Client: The target is a DUF479 domain-containing protein from a Bacteroidota bacterium.

Target sequence: MNFLAHLYLSCEEEELMIGNFIADSVKGRAFLNFSAGIRRGILLHRAIDHFTDQHSVTRTSVSRLRPAYGKYSGVIIDIFYDHFLAAGWSRFSEQPLADFSSSVQAVLVRYRPIMPLRSQQFLEYMIRKNIPMPYATLQGIEEVLYGMSRRAKFENRMYAAVKELNAHYRDFGLEFELFFPELCRFAEQKKSELAKQ

Starting antibody Fv, numbered sequentially along each chain: VH: QVQLVQSGAEVKKPGASVKVSCKASGFTGRFSEIHWVRQAPGQRLEWMGWIWLRSTFPIYDAKFQGRVTITRDTSASTAYMELSSLRSEDTAVYYCARNNVTINGLDVWGQGTLVTVSS VL: DIVMTQSPDSLAVSLGERATINCKSSQSLYSSAEGKNVLAWYQQKPGQPPKLLIYWASNRASGVPDRFSGSGSGTDFTLTISSLQAEDVAVYYCKQSASLVTFGGGTKVEIK

Computed backbone of the complex, before any changes:
Amino acid sequence: MNFLAHLYLSCEEEELMIGNFIADSVKGRAFLNFSAGIRRGILLHRAIDHFTDQHSVTRTSVSRLRPAYGKYSGVIIDIFYDHFLAAGWSRFSEQPLADFSSSVQAVLVRYRPIMPLRSQQFLEYMIRKNIPMPYATLQGIEEVLYGMSRRAKFENRMYAAVKELNAHYRDFGLEFELFFPELCRFAEQKKSELAKQ
Amino acid sequence: QVQLVQSGAEVKKPGASVKVSCKASGFTGRFSEIHWVRQAPGQRLEWMGWIWLRSTFPIYDAKFQGRVTITRDTSASTAYMELSSLRSEDTAVYYCARNNVTINGLDVWGQGTLVTVSS
Amino acid sequence: DIVMTQSPDSLAVSLGERATINCKSSQSLYSSAEGKNVLAWYQQKPGQPPKLLIYWASNRASGVPDRFSGSGSGTDFTLTISSLQAEDVAVYYCKQSASLVTFGGGTKVEIK
Repeated sequence: MNFLAHLYLSCEEEELMIGNFIADSVKGRAFLNFSAGIRRGILLHRAIDHFTDQHSVTRTSVSRLRPAYGKYSGVIIDIFYDHFLAAGWSRFSEQPLADFSSSVQAVLVRYRPIMPLRSQQFLEYMIRKNIPMPYATLQGIEEVLYGMSRRAKFENRMYAAVKELNAHYRDFGLEFELFFPELCRFAEQKKSELAKQ
Repeated sequence: QVQLVQSGAEVKKPGASVKVSCKASGFTGRFSEIHWVRQAPGQRLEWMGWIWLRSTFPIYDAKFQGRVTITRDTSASTAYMELSSLRSEDTAVYYCARNNVTINGLDVWGQGTLVTVSS
Repeated sequence: DIVMTQSPDSLAVSLGERATINCKSSQSLYSSAEGKNVLAWYQQKPGQPPKLLIYWASNRASGVPDRFSGSGSGTDFTLTISSLQAEDVAVYYCKQSASLVTFGGGTKVEIK
């Protein structure tokens, strides 16, 4: 999953959310340098990504993109699923997406001084682009994919992937609807397990 | 503790609709799931669908798609199941049940609602 | 669609003896994403709603006596009642929730 789903699943505790937000910038055992709450957030992020990558439904979505997008197919599907979460947000939250976005940004800004440099740079990007608000539209998804395409280490065509979202919109939407409730159950189970440690 | 209380028995004619309520108490999680399961006399349990009590995200079994509507009223902590175009084969006890997401199991059940469809 | 098949349809067992109920799925119930077999067992007595006995194939639910145990993986699962008691007369259902939800056809357990 991409940033919206990760934040949505971790937003009940500030340090859990911070750990989840910075996880991609924290390699291996470096997570031991953080507070217990932030460590749980890092571990939760890794578990959510592993669950997503191993799920049969997400594999179906990824396989649809693999001929054209190869190794980027997984990250593209993560963005597509965040689109369905944002576009259908009122189905998943009583709080408007704009209010959720504002509350999350306030927490992230307050914790900025303890973040790795890459996470601080990404936070600046999120504020500038008002992420996750753009995820709700095809135009916003196109802009996100363009930004990712420019940041990727290898040559890729991720900026073109919005055409696939549009062409197979119903299929991707149905796959998200099957997958996302299972992810929510898993995240609740994992948070409970981590709280015991 | 967690309880589910269902609306009372109903008698309906073929072609009518029925709407069964399921009031939940003691639920505290964001992802409180209410499932609907029916059982015709002497028959197996038959899953119909589920919804999050705090959202509008229903999931249906394919055989009920198009006839079942599962909804909720979050302020009343109540889920609803509506079955349309009733037939005599829809005569059953209709249960709501909570899925405990920590164990992924239906661990709390309503008392059941008998729906009788007869001409 | 995952098909769930229980056997036998009915079973008569003497008090204190072992009862064994089998459940087979048309597809594996092992979720590599969860690392678990997503199968549960339920007990239903006449005029009552079902009661959860076993979750994740082998975990007893709270308050369930030790004589109930679940085993199996993949497509083949077993509920065992090690020493049948009078109050264990019921219909037993397996349930998969790996892909939506499907109940088995049930197994009626009676005293011989």

Consultant: All structures and binding effects here are model predictions, and none is an experimental measurement.

Client: What does heavy F57Y do?

Consultant: Heavy F57, in CDR-H2, packs against target R91, F92, E177 and P181. The design ranks about level with the start, which remains the working design. Tyrosine gains a hydrogen bond to E177 but stops packing on F92 and P181, so gain and loss may cancel.

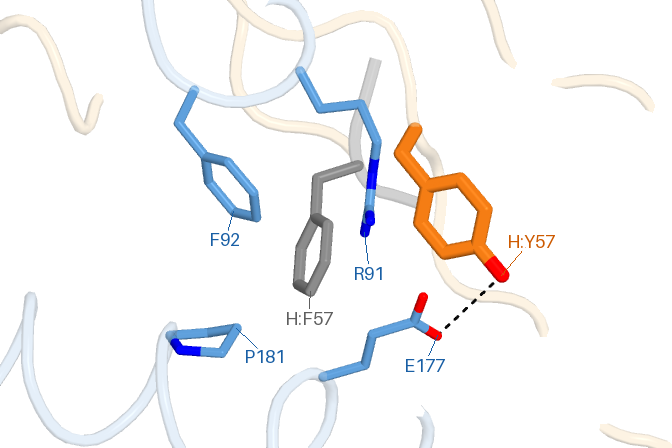
Heavy F57Y beside target R91, F92, E177 and P181, with the old side chain gray, the new one orange and the target's residues blue. The close-ups each come from a single predicted structure, whose polar contacts are dashed; a bond that most other predictions lack is treated as absent in the text.

Client: And heavy W52Y, in the same loop?

Consultant: Heavy W52 lies against target F92, P181 and C184. The mutation is computed to be strongly unfavorable and is dropped. No reliable binding pose emerges. Tyrosine is smaller and more polar than tryptophan, and probably cannot cover this hydrophobic patch as well.

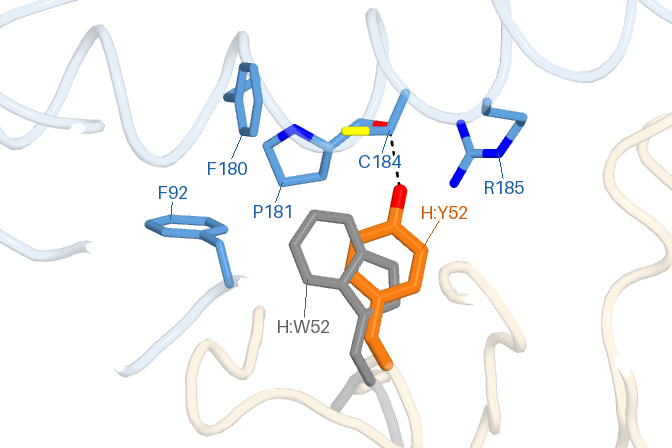
Heavy W52Y with target F92, F180, P181, C184 and R185.

Client: How does heavy N99L fare?

Consultant: Heavy N99, in CDR-H3, only grazes target R185. The mutant ranks higher and becomes the working design. Leucine packs on R185. Arginine has a hydrocarbon stretch beneath its charged tip, which likely suits leucine better than it does a small amide.

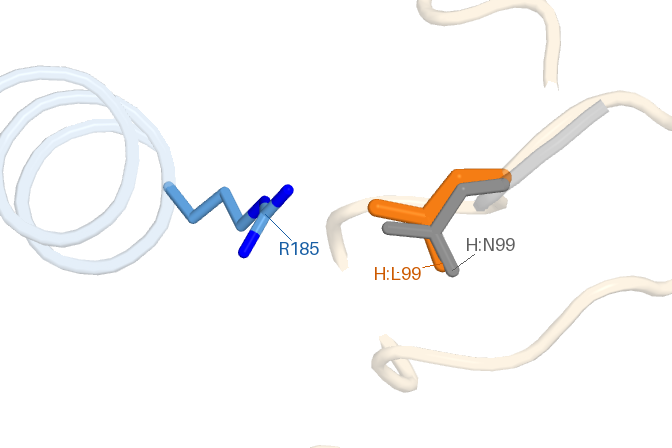
Heavy N99L next to target R185.

Client: What about heavy V101S?

Consultant: Heavy V101, also in CDR-H3, packs on target R185 and E188, and its backbone hydrogen-bonds to Q189. This design ranks far lower, so valine stays. Serine merely brushes those residues. In these surroundings, valine's branched side chain seems to help seat the loop against the helix.

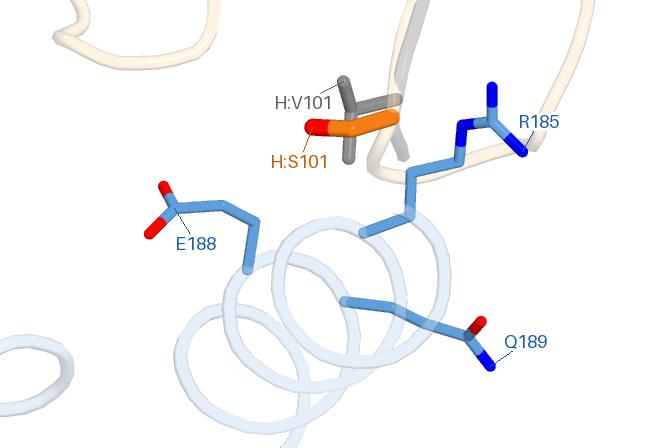
Heavy V101S with target R185, E188 and Q189.

Client: Further along that loop, what does heavy N104L do?

Consultant: Heavy N104 makes faint contact with target R185 and Q189. The mutation is computed to be favorable and joins heavy L99 in the working design. The new leucine also packs on R185, plausibly giving that long side chain more nonpolar cover.

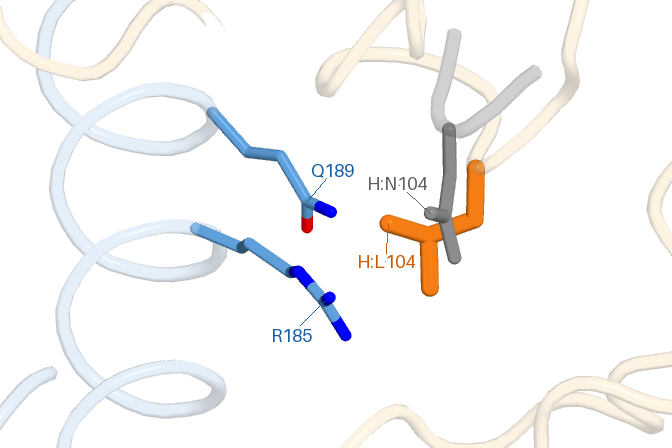
Heavy N104L with target R185 and Q189.

Client: Suppose heavy F31L, W52M and T56N are made together.

Consultant: Heavy F31, in CDR-H1, packs on target Y8, L9, C184 and E188. Heavy W52 covers target F92, P181 and C184, and heavy T56 makes a backbone-to-backbone hydrogen bond with target R91. The combination ranks far lower and is discarded, with no dependable pose. Losing both aromatic rings is a likely cause, given the earlier result at heavy 52, but the mutations cannot be judged separately here.

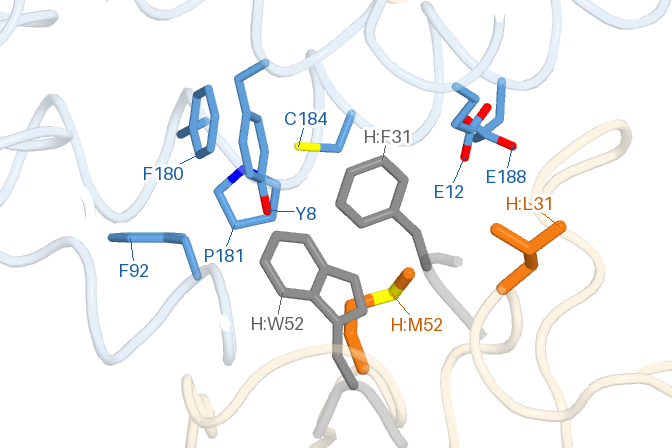
Heavy W52M and F31L laid onto the earlier design's pose, with target Y8, E12, F92, F180, P181, C184 and E188.

Client: And heavy F31H alone?

Consultant: This replaces the ring that rests on target Y8, L9, C184 and E188. It is computed to be strongly unfavorable, and phenylalanine is kept. The complex has no trustworthy pose. Histidine is aromatic but smaller and more polar, so the site appears to want a sizable hydrophobic ring.

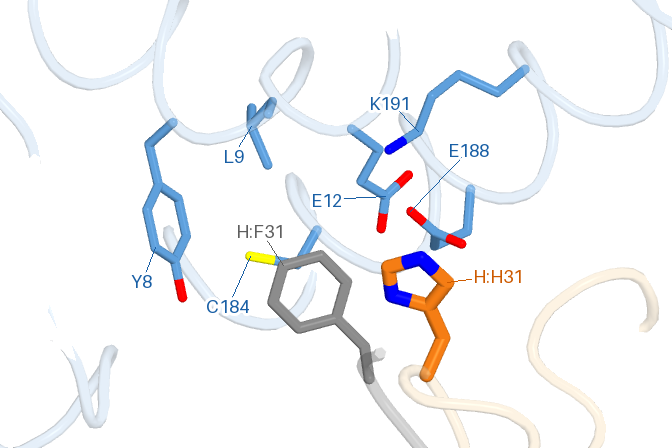
Heavy F31H laid onto the earlier design's pose, with target Y8, L9, E12, C184, E188 and K191.

Client: What happens with heavy E33M and L104I plus light A98T?

Consultant: Heavy E33, in CDR-H1, forms a salt bridge with target R185, and heavy L104 packs on the same arginine. Light A98, in CDR-L3, hardly reaches target E182. The design ranks far lower and is set aside. It finds no convincing pose. Removing R185's charge partner could explain that, although either other mutation may contribute.

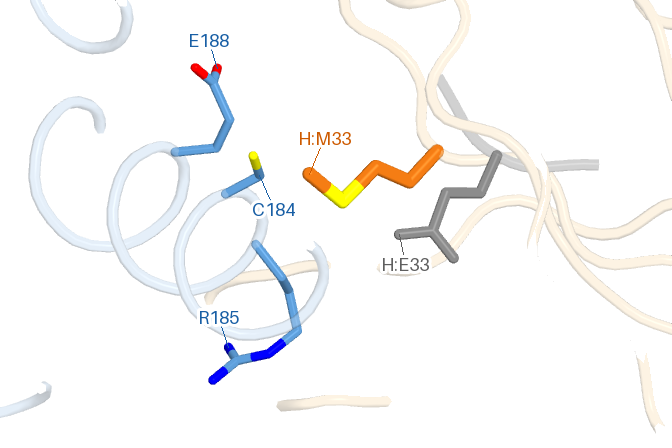
Heavy E33M with target C184, R185 and E188.

Client: How about heavy S55G and L99N with light A33S?

Consultant: In the working design, heavy S55 of CDR-H2 packs on target F92, and heavy L99 on target R185. Light A33, in CDR-L1, sits against target F51, Q54 and H55. Together the mutations are computed to be highly unfavorable, and none is kept.

The glycine only skims R91, the asparagine only skims R185, and the light-chain serine retains just F51. Heavy T74 gains packing on target E94, but heavy L104 stops packing on R185, light E34 comes off F51, and light S32 loses its hydrogen bond to the Q54 backbone. Undoing the helpful leucine probably accounts for part of the drop.

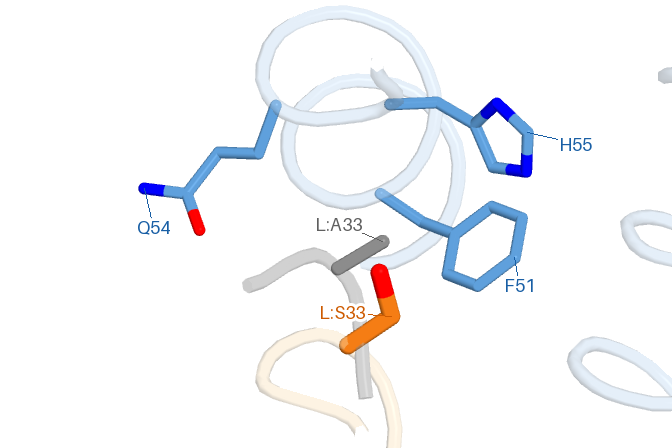
Light A33S with target F51, Q54 and H55.

Client: What does heavy R54F do?

Consultant: Heavy R54, in CDR-H2, is in marginal contact with target E94. The design ranks lower, so arginine stays. Phenylalanine finds no lasting contact with the target. A weak attraction to the glutamate may be lost, but such slight contact explains little.

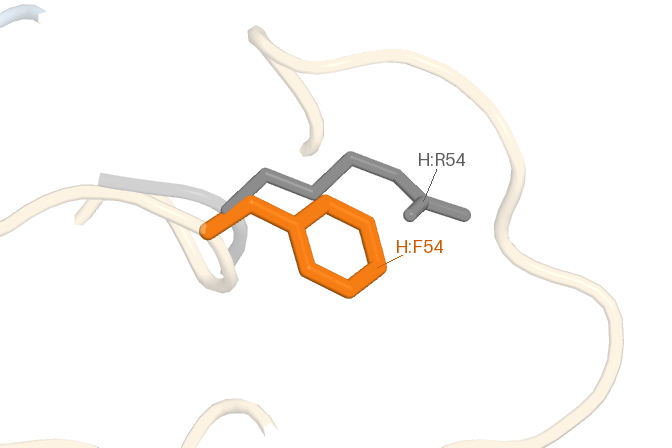
Heavy R54F, with no target residue close enough to be drawn.

Client: And heavy S55H and T56V with light A33I?

Consultant: Heavy S55 rests on target F92, heavy T56 bonds backbone to backbone with target R91, and light A33 packs on target F51, Q54 and H55. The mutant ranks far lower, leaving the working design as it is.

Locally, little looks amiss. The histidine packs on F92 and hydrogen-bonds to its backbone, the valine keeps the R91 bond, and the isoleucine keeps alanine's partners. However, light S32 again loses its bond to Q54, and light E34 its packing on F51. Both designs that enlarge light A33 share these losses, which suggests a shifted CDR-L1, though both also alter the heavy chain.

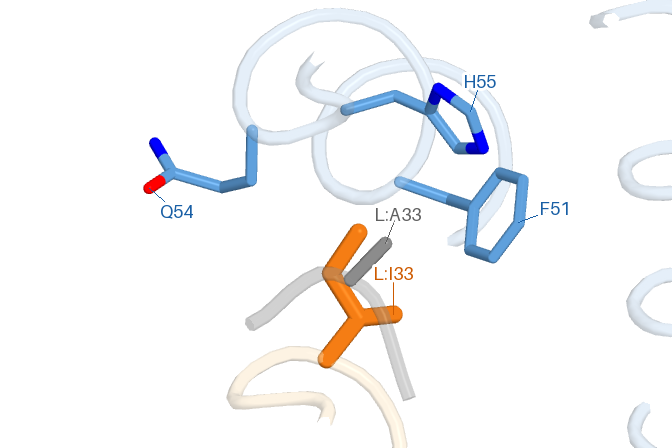
Light A33I with target F51, Q54 and H55.

Client: What about heavy V101S and T102N with light E34W?

Consultant: Here heavy V101 makes a backbone hydrogen bond to target Q189, which heavy T102 just brushes. Light E34, in CDR-L1, packs on target F51 and began near the like charge of target E182. The combination is computed to be favorable, and all of it enters the working design.

Tryptophan packs on F51, E182, R185 and F186 and hydrogen-bonds to E182. Heavy S101 now packs on R185, while heavy N102 lightly touches target E188, Q189 and S192. Since heavy V101S alone was costly in an earlier design, the broad, uncharged ring may be compensating, but this design does not isolate its effect.

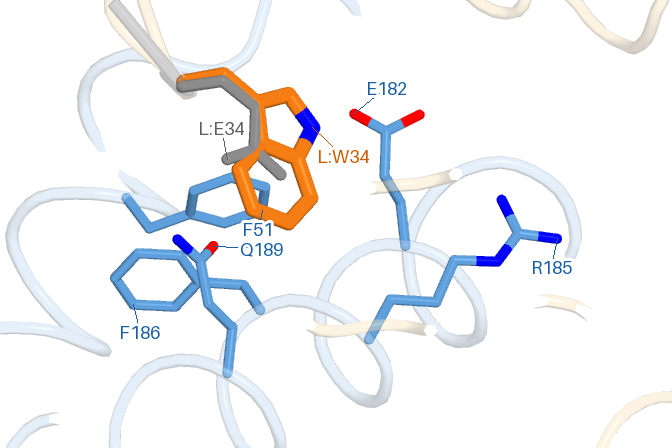
Light E34W with target F51, E182, R185, F186 and Q189.

Client: From there, what does heavy N102L do?

Consultant: Heavy N102, in CDR-H3, has only glancing contact with target E188, Q189 and S192. The ranking is essentially unchanged, and asparagine stays. Leucine does pack on Q189, but nonpolar contact at this polar edge seems to add little.

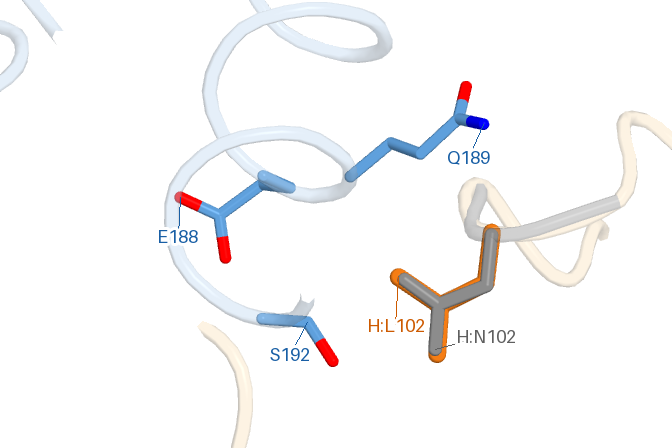
Heavy N102L with target E188, Q189 and S192.

Client: What does heavy R54F do in the present working design?

Consultant: The arginine still only grazes target E94. This time the mutation is computed to be neutral, and it is not adopted. Phenylalanine grazes E94 too. Its earlier cost apparently depends on the rest of the design, for reasons the contacts do not reveal.

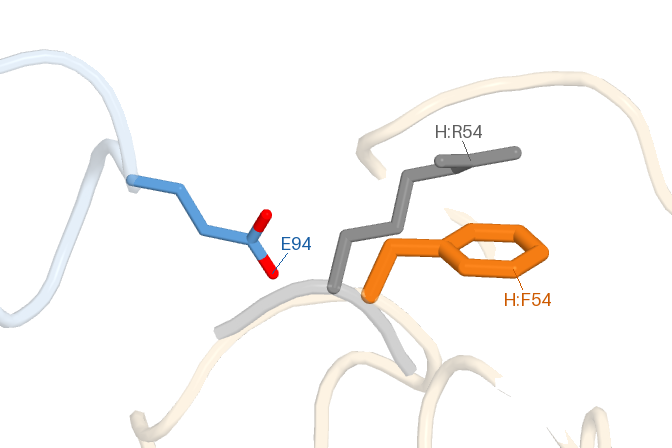
Heavy R54F near target E94.

Client: And light W34F?

Consultant: Light W34 spans target F51, E182, R185 and F186, with a hydrogen bond to E182. With phenylalanine the design ranks far lower and yields no reliable pose, so tryptophan remains. Phenylalanine offers less surface and has no ring NH to donate, and either loss could matter. This supports a central role for the tryptophan in the working design.

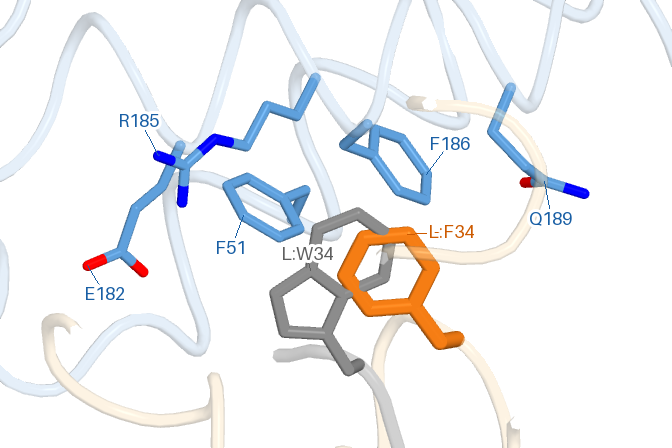
Light W34F with target F51, E182, R185, F186 and Q189.

Client: How does heavy I59V fare?

Consultant: Heavy I59, in CDR-H2, scarcely meets target E177 and P181. The two designs rank about equally, and isoleucine is retained. Valine has no persistent target contact, while elsewhere heavy R30 gains packing on target Y8. Position 59 probably contributes little directly.

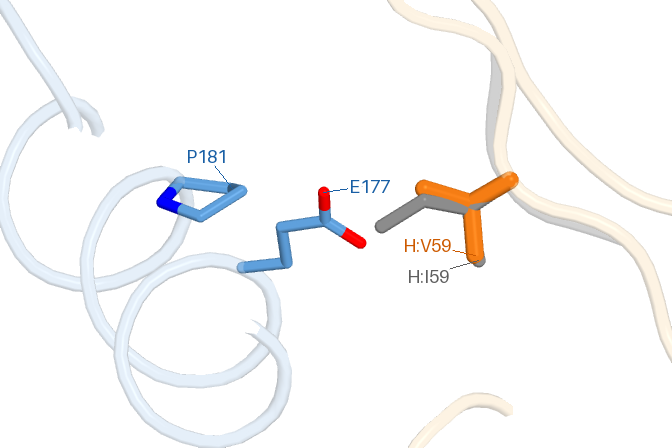
Heavy I59V with target E177 and P181.

Client: What about heavy N102D?

Consultant: The asparagine sits loosely by target E188, Q189 and S192. The mutation is computed to be neutral and is not carried forward. The aspartate's backbone hydrogen-bonds to Q189, and heavy R30 again picks up packing on target Y8. With amide, leucine and acid ranking alike, this side chain appears to matter little.

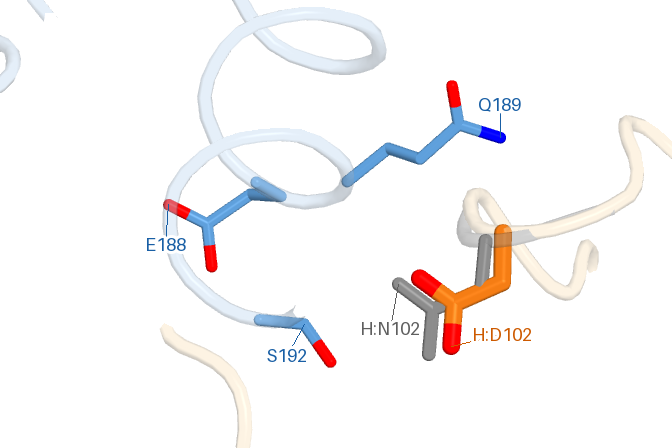
Heavy N102D with target E188, Q189 and S192.

Client: Which design is best overall?

Consultant: The one carrying heavy N99L, V101S, T102N and N104L with light E34W. It ranks far higher than the start, and its interface is predicted with confidence.

Final sequence: VH: QVQLVQSGAEVKKPGASVKVSCKASGFTGRFSEIHWVRQAPGQRLEWMGWIWLRSTFPIYDAKFQGRVTITRDTSASTAYMELSSLRSEDTAVYYCARLNSNILGLDVWGQGTLVTVSS VL: DIVMTQSPDSLAVSLGERATINCKSSQSLYSSAWGKNVLAWYQQKPGQPPKLLIYWASNRASGVPDRFSGSGSGTDFTLTISSLQAEDVAVYYCKQSASLVTFGGGTKVEIK

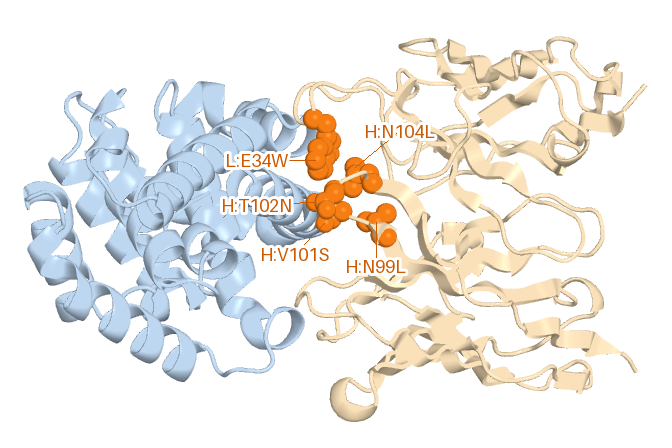
The whole final complex, with the target pale blue, the binder pale orange and the side chains that differ from the start as orange spheres.

Client: What does this target want from a binder?

Consultant: The predictions favor surrounding target R185, with leucines at heavy 99 and 104 for packing and heavy E33 as its charge partner. They also favor large aromatic side chains on the neighboring surfaces: heavy F31 on target Y8, L9 and C184, heavy W52 on target F92, F180, P181 and C184, and light W34 between target F51 and F186, where it can hydrogen-bond to E182.

They argue against smaller or more polar rings at those positions, even for swaps that look conservative. Serine at heavy 101 fares well only in the company of heavy N102 and light W34. Keeping heavy E33 and a small light A33 looks prudent, though that evidence comes from combined mutations. Heavy 57 accepts phenylalanine or tyrosine, heavy 59 and 102 tolerate the substitutions tried, and heavy R54F brings no gain. An extra hydrogen bond at these margins is not enough to improve predicted binding.